Mutations in a minibinder against RNA polymerase sigma-70 factor

The target is RNA polymerase sigma-70 factor from Rhodospirillales, possibly a single domain of it.

Target sequence: MQSGTPETDAALLRRIKAGDAAATALLVDQYLDRIVSYAFRMLSDRAEAEDVAQDTFIRLWRNLDKWRAEAPLIHWLHRVAYNLCIDRLRKKKPVSLEVTGEPADPFQNPAAALLGVELSEAVRAAIEELPDRQRAAIVFVHQEGMGNIETAAIMEISVEAVESLLSRGRRALRKSLAALRPELEGEI

Starting binder sequence: SRRVRVRVPFVDDNNAYFFADRFEDEGGGRYFLFGQDRTEDDDDDDLTLTVFLFRRRDGSLSRRRYTVKARRRDNRLDFELDLPDDDD

The two are predicted to dock like this:
Amino acid sequence: MQSGTPETDAALLRRIKAGDAAATALLVDQYLDRIVSYAFRMLSDRAEAEDVAQDTFIRLWRNLDKWRAEAPLIHWLHRVAYNLCIDRLRKKKPVSLEVTGEPADPFQNPAAALLGVELSEAVRAAIEELPDRQRAAIVFVHQEGMGNIETAAIMEISVEAVESLLSRGRRALRKSLAALRPELEGEI
Amino acid sequence: SRRVRVRVPFVDDNNAYFFADRFEDEGGGRYFLFGQDRTEDDDDDDLTLTVFLFRRRDGSLSRRRYTVKARRRDNRLDFELDLPDDDD
Repeated sequence: MQSGTPETDAALLRRIKAGDAAATALLVDQYLDRIVSYAFRMLSDRAEAEDVAQDTFIRLWRNLDKWRAEAPLIHWLHRVAYNLCIDRLRKKKPVSLEVTGEPADPFQNPAAALLGVELSEAVRAAIEELPDRQRAAIVFVHQEGMGNIETAAIMEISVEAVESLLSRGRRALRKSLAALRPELEGEI
Repeated sequence: SRRVRVRVPFVDDNNAYFFADRFEDEGGGRYFLFGQDRTEDDDDDDLTLTVFLFRRRDGSLSRRRYTVKARRRDNRLDFELDLPDDDD
């Protein structure tokens, strides 16, 4: 995959600065889904995740002249999205967490946990229970496929701190999912 | 298709920024709007924009392109779009 390098990102941003609307569409096509998916795994709210993604791109537009081709643009976008997610999580009131009417609770209905959809929701719910920074590290490494060094750079912490967050996050996930069923232990 | 009115922030450098608004039919959904000013002779109040409407649906992303006339008011742009039907 040759797209998504610092060089190809820089070329795309130069076209955007020159008013090339097709370049705008290409950039959004390339990165929007990844940022929405990341934000959704952090916030567990589709509308908020979409707002974070939109805010992330608005910030990119406002900083087109400042971005440098030292790393892939996705790193910068993830850093912005991560910070926006953390800010929202710090401002949330616990009472308002019930946003939707899909409270599928696989933990209270073990028979439903055998369905593939219910397994995916059980993993998502377990990730949602993690402390914010543990959750972020888990999502970057295990769902975005980033390395520990890359994750440390995005989160602005040491590699050792990332390793500690992952160790604690993995342990918590294993505990949460083991309480459901022994079969689920192998998937984490 | 449905015609909807969109109001988005305006940025001084002739780049327009958009917020998704809820253009709802049966299931509800949010759209991401991005656009750039294409006006050759910039009129402060009447702009021609290329607008991209992005819709995320079940893990896939769809895109539609519009050319719209937008009216500038203060720090915002107003324009109208004809949204596609859900099956389009």

Nothing here is measured experimentally; all structures and binding effects are computational predictions.

Suppose F to Q at position 19 were introduced into the starting binder, which is the initial parent sequence. What would happen to its binding? It would probably weaken. F19, on the binder's third strand, has no stable contact with the target, yet the Q19 candidate cannot be placed with confidence. The contacts do not explain the loss, and the parent sequence stays.

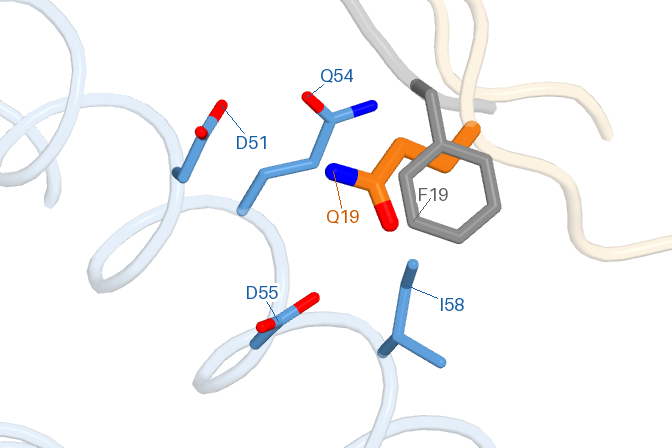
F to Q at binder position 19 with target D51, Q54, D55 and I58, showing the old side chain in gray, the new one in orange and target residues in blue. Dashes in these pictures mark polar contacts in a single prediction; only those that persist from model to model count as bonds in the text.

What verdict describes the predicted effect of F to Y at position 19 together with R to E at position 56? Decline. The candidate has no reliable placement and is dropped. R56, on the fifth strand, forms a salt bridge with target D33 and touches V36, though it also lies near the positive R46. Glutamate could repel D33, but the two mutations cannot be judged separately here.

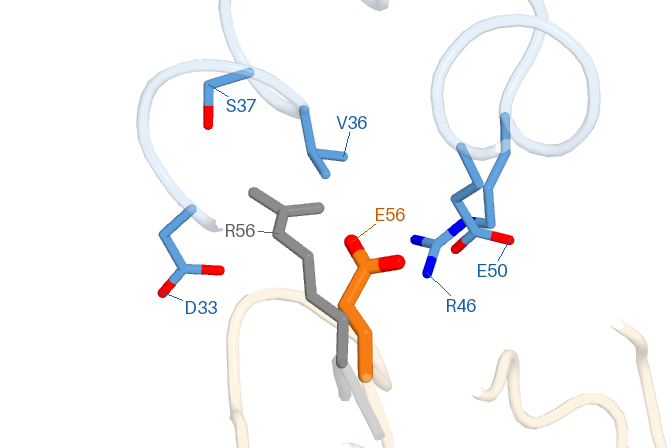
R to E at position 56, with the candidate laid onto the parent sequence's pose, beside target D33, V36, S37, R46 and E50.

Does F to Y at position 54 raise, lower or preserve binding? It raises predicted binding greatly. F54, on the fifth strand, rests against target V28. Tyrosine keeps that contact, extends to D29 and L32, and hydrogen bonds to D29 and the backbone of A25. Binder F32 also gains contact with target V36, and binder F34 with target L32. A ring tipped with a hydroxyl seems well suited to this boundary between nonpolar and polar surface. This candidate becomes the parent sequence.

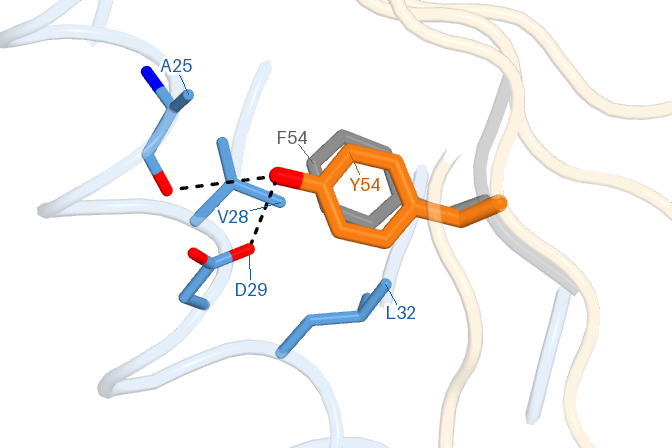
F to Y at position 54 with target A25, V28, D29 and L32.

Suppose F to L at position 32 were introduced. How would binding respond? It would probably weaken sharply. Binder F32, on the fourth strand, covers target L32, V36, E50 and A53, whereas leucine reaches only L32 and E50. The smaller side chain apparently cannot span the gap between these target helices, so F32 stays.

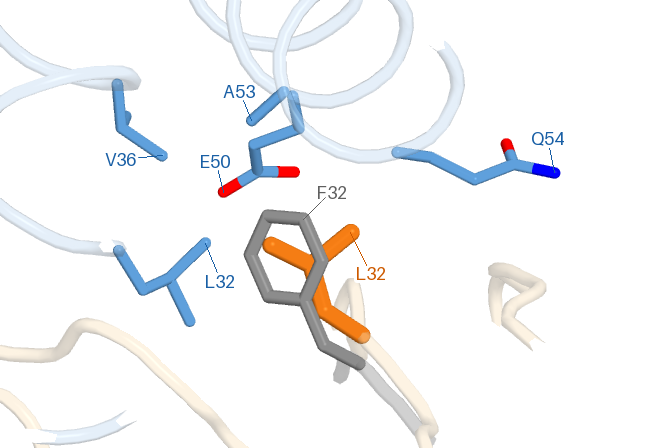
F to L at position 32 with target L32, V36, E50, A53 and Q54.

What is predicted for binding with F to V at position 19? Decline, and a large one. F19 only grazes target W61. Valine meets I58 instead, while binder F18 loses target I16 and binder F32 loses V36. The mutation may disturb how the sheet sits on the target, and it is not kept.

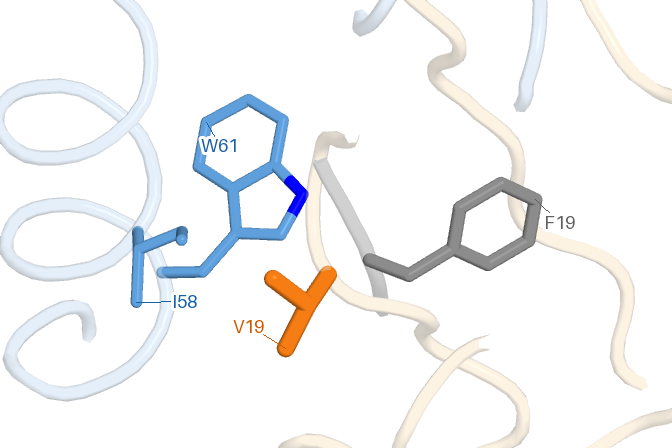
F to V at position 19 with target I58 and W61.

Does T to L at position 50 raise, lower or preserve binding? It lowers predicted binding substantially. T50, on the fifth strand, lies against target A21, and with leucine no dependable arrangement of the complex emerges. Leucine may be too bulky here, or may support the strand less well than the beta-branched threonine. T50 stays.

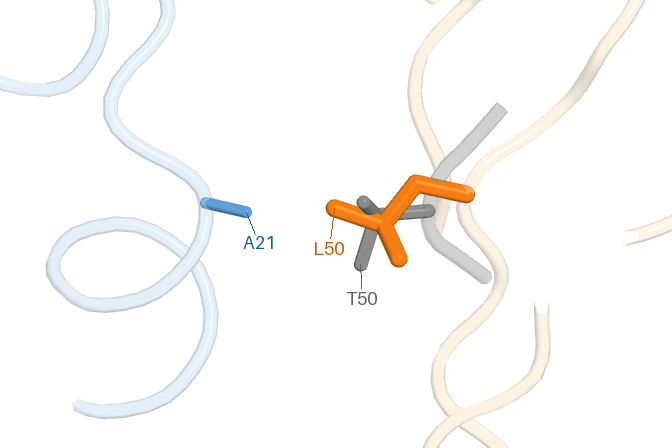
T to L at position 50 with target A21.

Suppose F to Y at position 19 and F to L at position 32 were introduced together. What would happen? Binding would probably weaken greatly. Y19 brushes target W61 just as phenylalanine does. Binder L32 touches target L32, E50 and Q54 but misses V36 and A53. Despite some new contacts elsewhere, binder R22 loses its salt bridge to target E50. The leucine mutation is very costly alone, so it could account for this result. Neither mutation is kept.

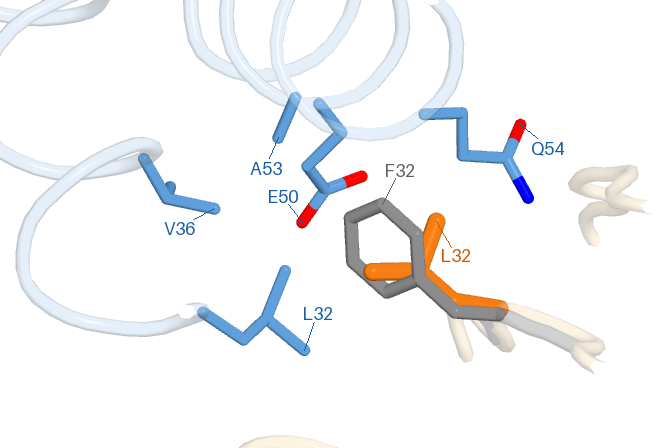
F to L at position 32 in the double mutant, with target L32, V36, E50, A53 and Q54.

Which word describes the predicted binding consequence of A to K at position 20? Decline. A20, on the third strand, makes only glancing contact with the target. Lysine forms salt bridges with target D51 and D55 and lies against Q54 and I58, but the binder shifts. Other contacts form, while binder V11, F18 and R22 lose their contacts with target R62, I16 and E50, respectively. The new charge pairs seem not to repay the displacement, and A20 stays.

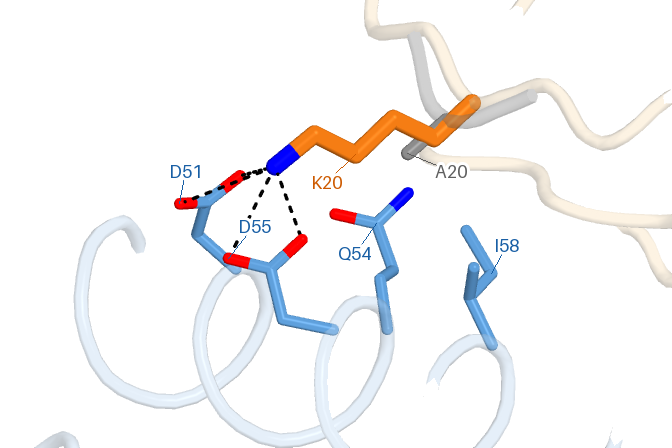
A to K at position 20, with the old binder laid onto the new pose, beside target D51, Q54, D55 and I58.

Do F to V at position 18 and Q to R at position 36 together raise, lower or preserve binding? They lower predicted binding steeply. In the parent sequence, F18 on the third strand nestles against target I16, W61 and L64, while Q36 on the fourth touches A21 and hydrogen bonds to T24. The candidate's position on the target is uncertain. Either the lost ring or the longer, charged arginine could be responsible, and both mutations are discarded.

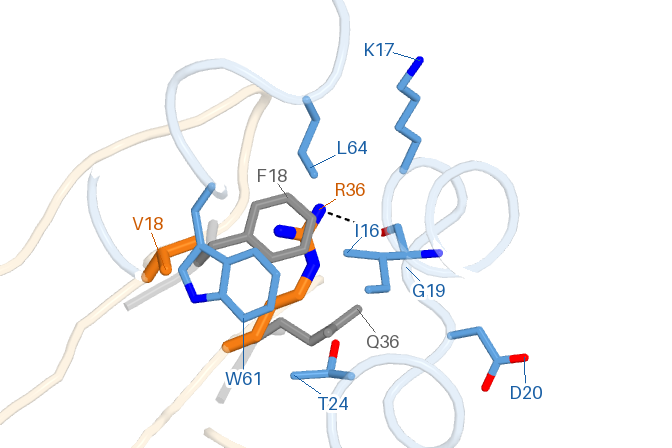
Q to R at position 36 and F to V at position 18, with target I16, K17, G19, D20, T24, W61 and L64.

Suppose F to H at position 52 were introduced. What would binding do? It would probably fall a long way. F52, on the fifth strand, lies across target A21 and A25, and the histidine candidate yields no trustworthy placement. These alanines offer only methyl groups as side chains, which plausibly suit phenylalanine better than a smaller, polar ring. F52 stays.

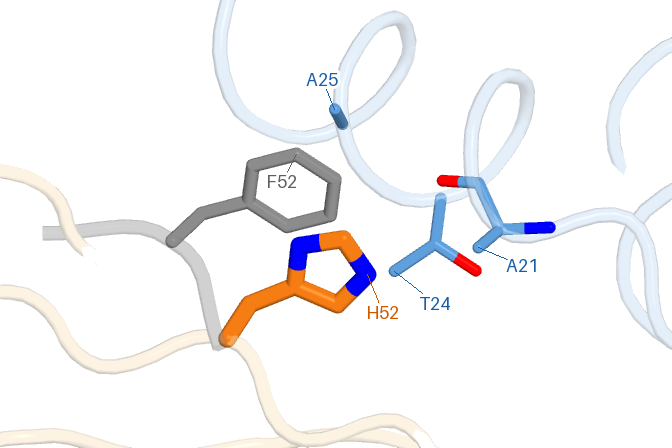
F to H at position 52 with target A21, T24 and A25.

What verdict sums up the prediction for F to A at position 18? Decline, by a wide margin. Alanine retains target W61 but no longer reaches I16 or L64. Binder R22 also trades its salt bridge with target E50 for one with D55. This nonpolar patch appears to need a large side chain, which would fit the earlier valine result too. The candidate is dropped.

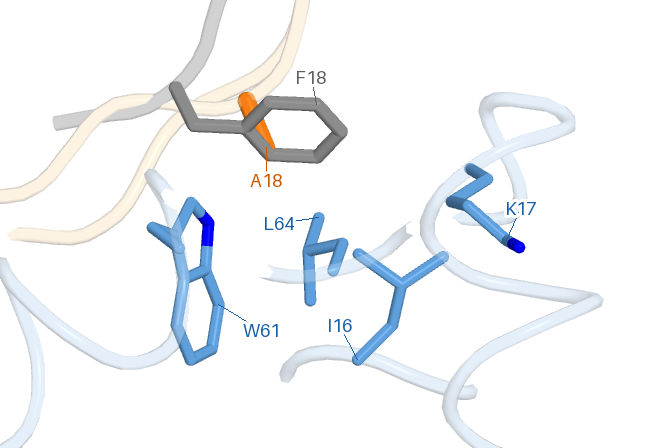
F to A at position 18 with target I16, K17, W61 and L64.

Does F to Y at position 18 raise, lower or preserve binding? It raises predicted binding. Tyrosine keeps the ring against target I16, W61 and L64 and adds a hydrogen bond to the backbone of I16. That bond may contribute, and it comes without any sacrifice of nonpolar contact. This candidate becomes the parent sequence.

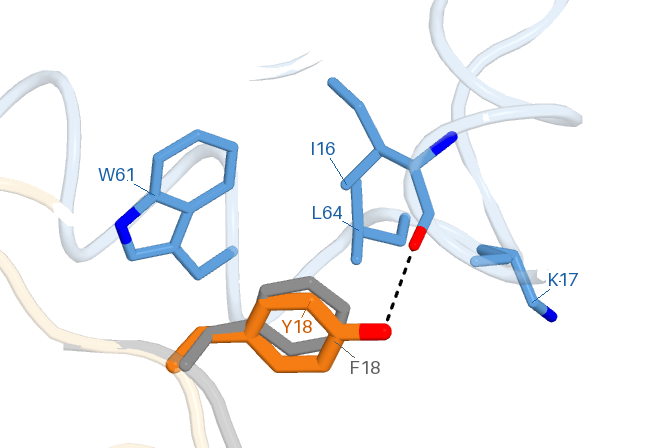
F to Y at position 18 with target I16, K17, W61 and L64.

Suppose A to N at position 16 and D to K at position 21 were introduced together. What would happen to binding? It would likely improve. Both lie on the third strand. A16 has no lasting target contact, whereas N16 hydrogen bonds to the backbone of target K17. K21 gives up the hydrogen bond from D21 to target Q54, but its neighbor R22 gains contact with D51 and Q54. Replacing a negative charge with a positive one may suit this acidic stretch of the target, though neither mutation can be credited alone. Both enter the parent sequence.

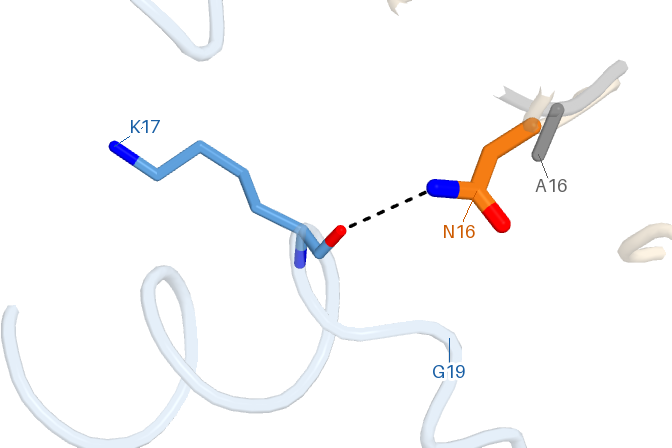
A to N at position 16 with target K17 and G19.

What is the predicted effect of F to Y at position 19 on its own? Decline. Both residues hydrogen bond to target W61 through their backbone, so the contacts offer no explanation. Since glutamine and valine also fare worse, phenylalanine may matter for the binder's own structure. F19 stays.

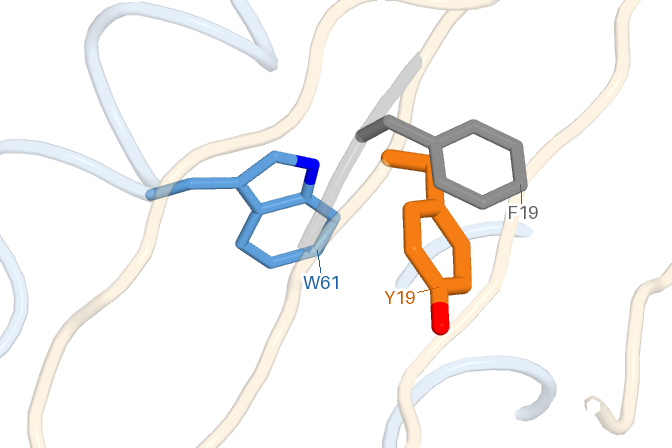
F to Y at position 19 with target W61.

Does Y back to F at position 18 raise, lower or preserve binding? It roughly preserves predicted binding. The ring still meets target I16, W61 and L64. Its hydrogen bond to the I16 backbone disappears, but binder N16 forms one there, and binder R38 gains contact with target A18 and G19. Such compensation may explain why the hydroxyl helps earlier yet is dispensable now. The parent sequence keeps Y18.

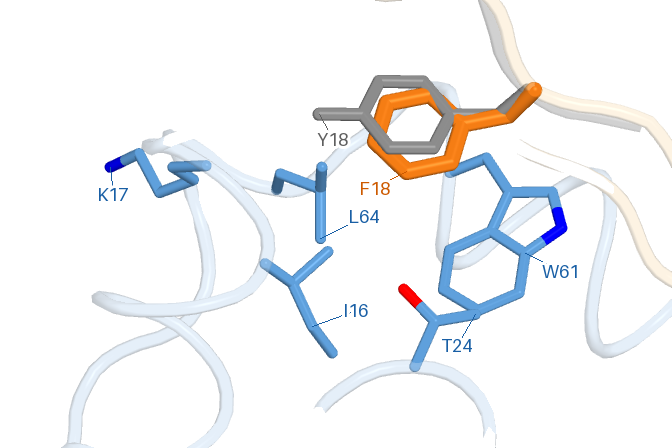
Y to F at position 18 with target I16, K17, T24, W61 and L64.

Suppose N to M at position 16 were introduced. How would binding respond? Probably little change at all. Methionine exchanges the hydrogen bond to the target K17 backbone for contact with G19. Binder Y18 loses its hydrogen bond to target I16, while binder N14 gains one to D65. Position 16 seems to accept either polar or nonpolar contact, and N16 is retained.

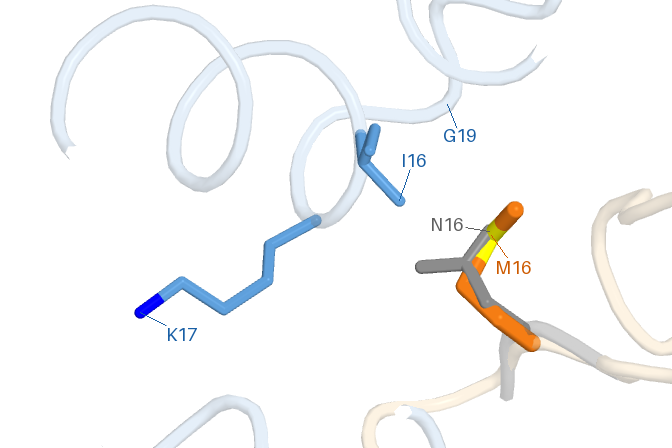
N to M at position 16 with target I16, K17 and G19.

Which word captures the predicted consequence of R to L at position 63? Decline, a severe one. R63, on the sixth strand, leans on target A25 and forms a salt bridge with D29. Leucine cannot supply that charge pair, which may be why the candidate has no well-defined placement. R63 stays.

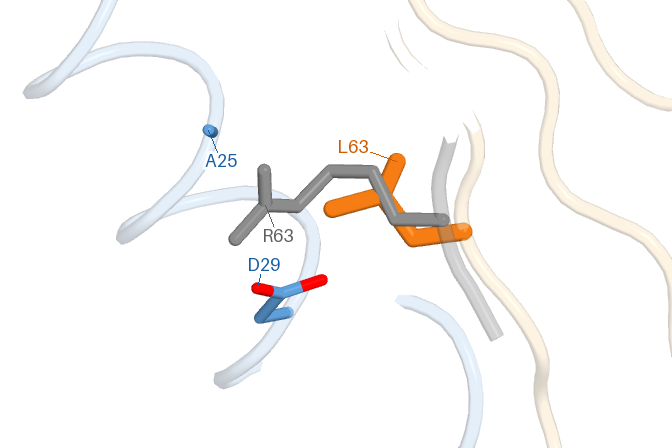
R to L at position 63 with target A25 and D29.

Do Y to L at position 17 and E to D at position 24 together raise, lower or preserve binding? They lower predicted binding greatly. Both sit on the third strand. Neither residue at position 17 holds a target contact, and D24, like E24, remains near the negative target E50. Binder R38 gains contacts, but Y18 and F19 lose their hydrogen bonds to target I16 and W61, and R22 loses Q54. The harm may be indirect, through a change in the strand, and cannot be assigned to either mutation. The candidate is dropped.

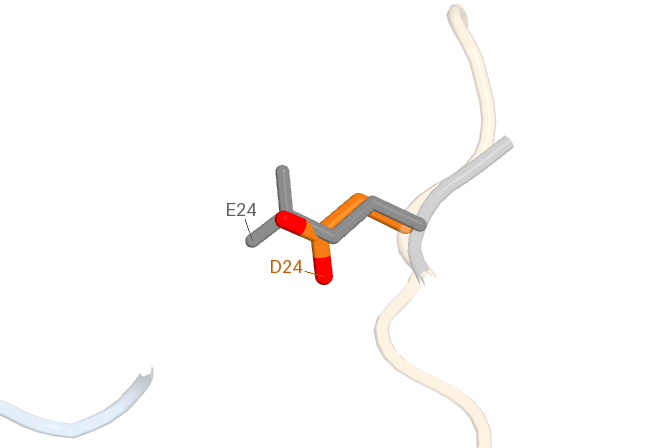
E to D at position 24, with no target residue close enough to be drawn.

The best design overall carries F to Y at positions 18 and 54, A to N at position 16 and D to K at position 21. It is predicted to bind far better than the starting binder, with a confidently modelled interface.

Final binder sequence: SRRVRVRVPFVDDNNNYYFAKRFEDEGGGRYFLFGQDRTEDDDDDDLTLTVFLYRRRDGSLSRRRYTVKARRRDNRLDFELDLPDDDD

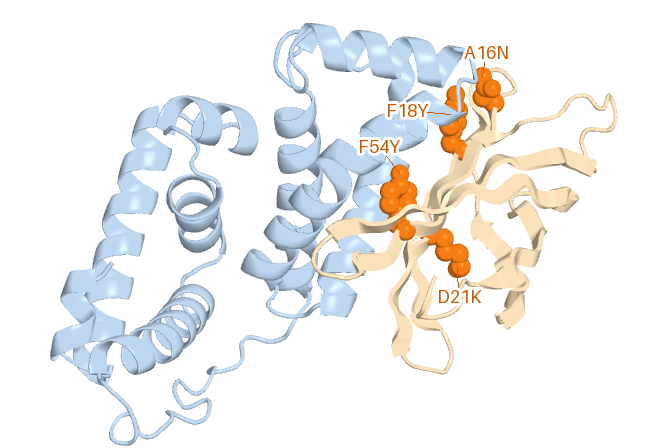
The whole final complex, with the target in pale blue, the binder in pale orange and the side chains that differ from the start as orange spheres.

For this target, the predictions favor a sheet that lays aromatic side chains across its helices. Binder position 18 needs a large ring, tyrosine or phenylalanine, against target I16, W61 and L64. Phenylalanine is favored at position 32 over target L32, V36 and A53, and at position 52 over A21 and A25. Binder F34 covers target V28, L32, F57 and W61, though its importance is untested. Tyrosine at position 54 gives the largest predicted gain, pairing nonpolar contact with hydrogen bonds to target A25 and D29.

Around these rings, the modelled interface sets positive side chains against the target's acids: binder R63 with D29, R56 with D33, R22 with E50 and D51, and R30 with E50. Only R63 is tested alone. Binder Q36 hydrogen bonds to target I16 and T24, while position 16 tolerates asparagine or methionine.

The predictions argue against shrinking the rings at binder positions 18 and 32, putting histidine at 52 or leucine at 50, and removing the charge at 63. They also favor keeping F19 despite its scant side-chain contact, and keeping A20, where lysine gains salt bridges but shifts the binder.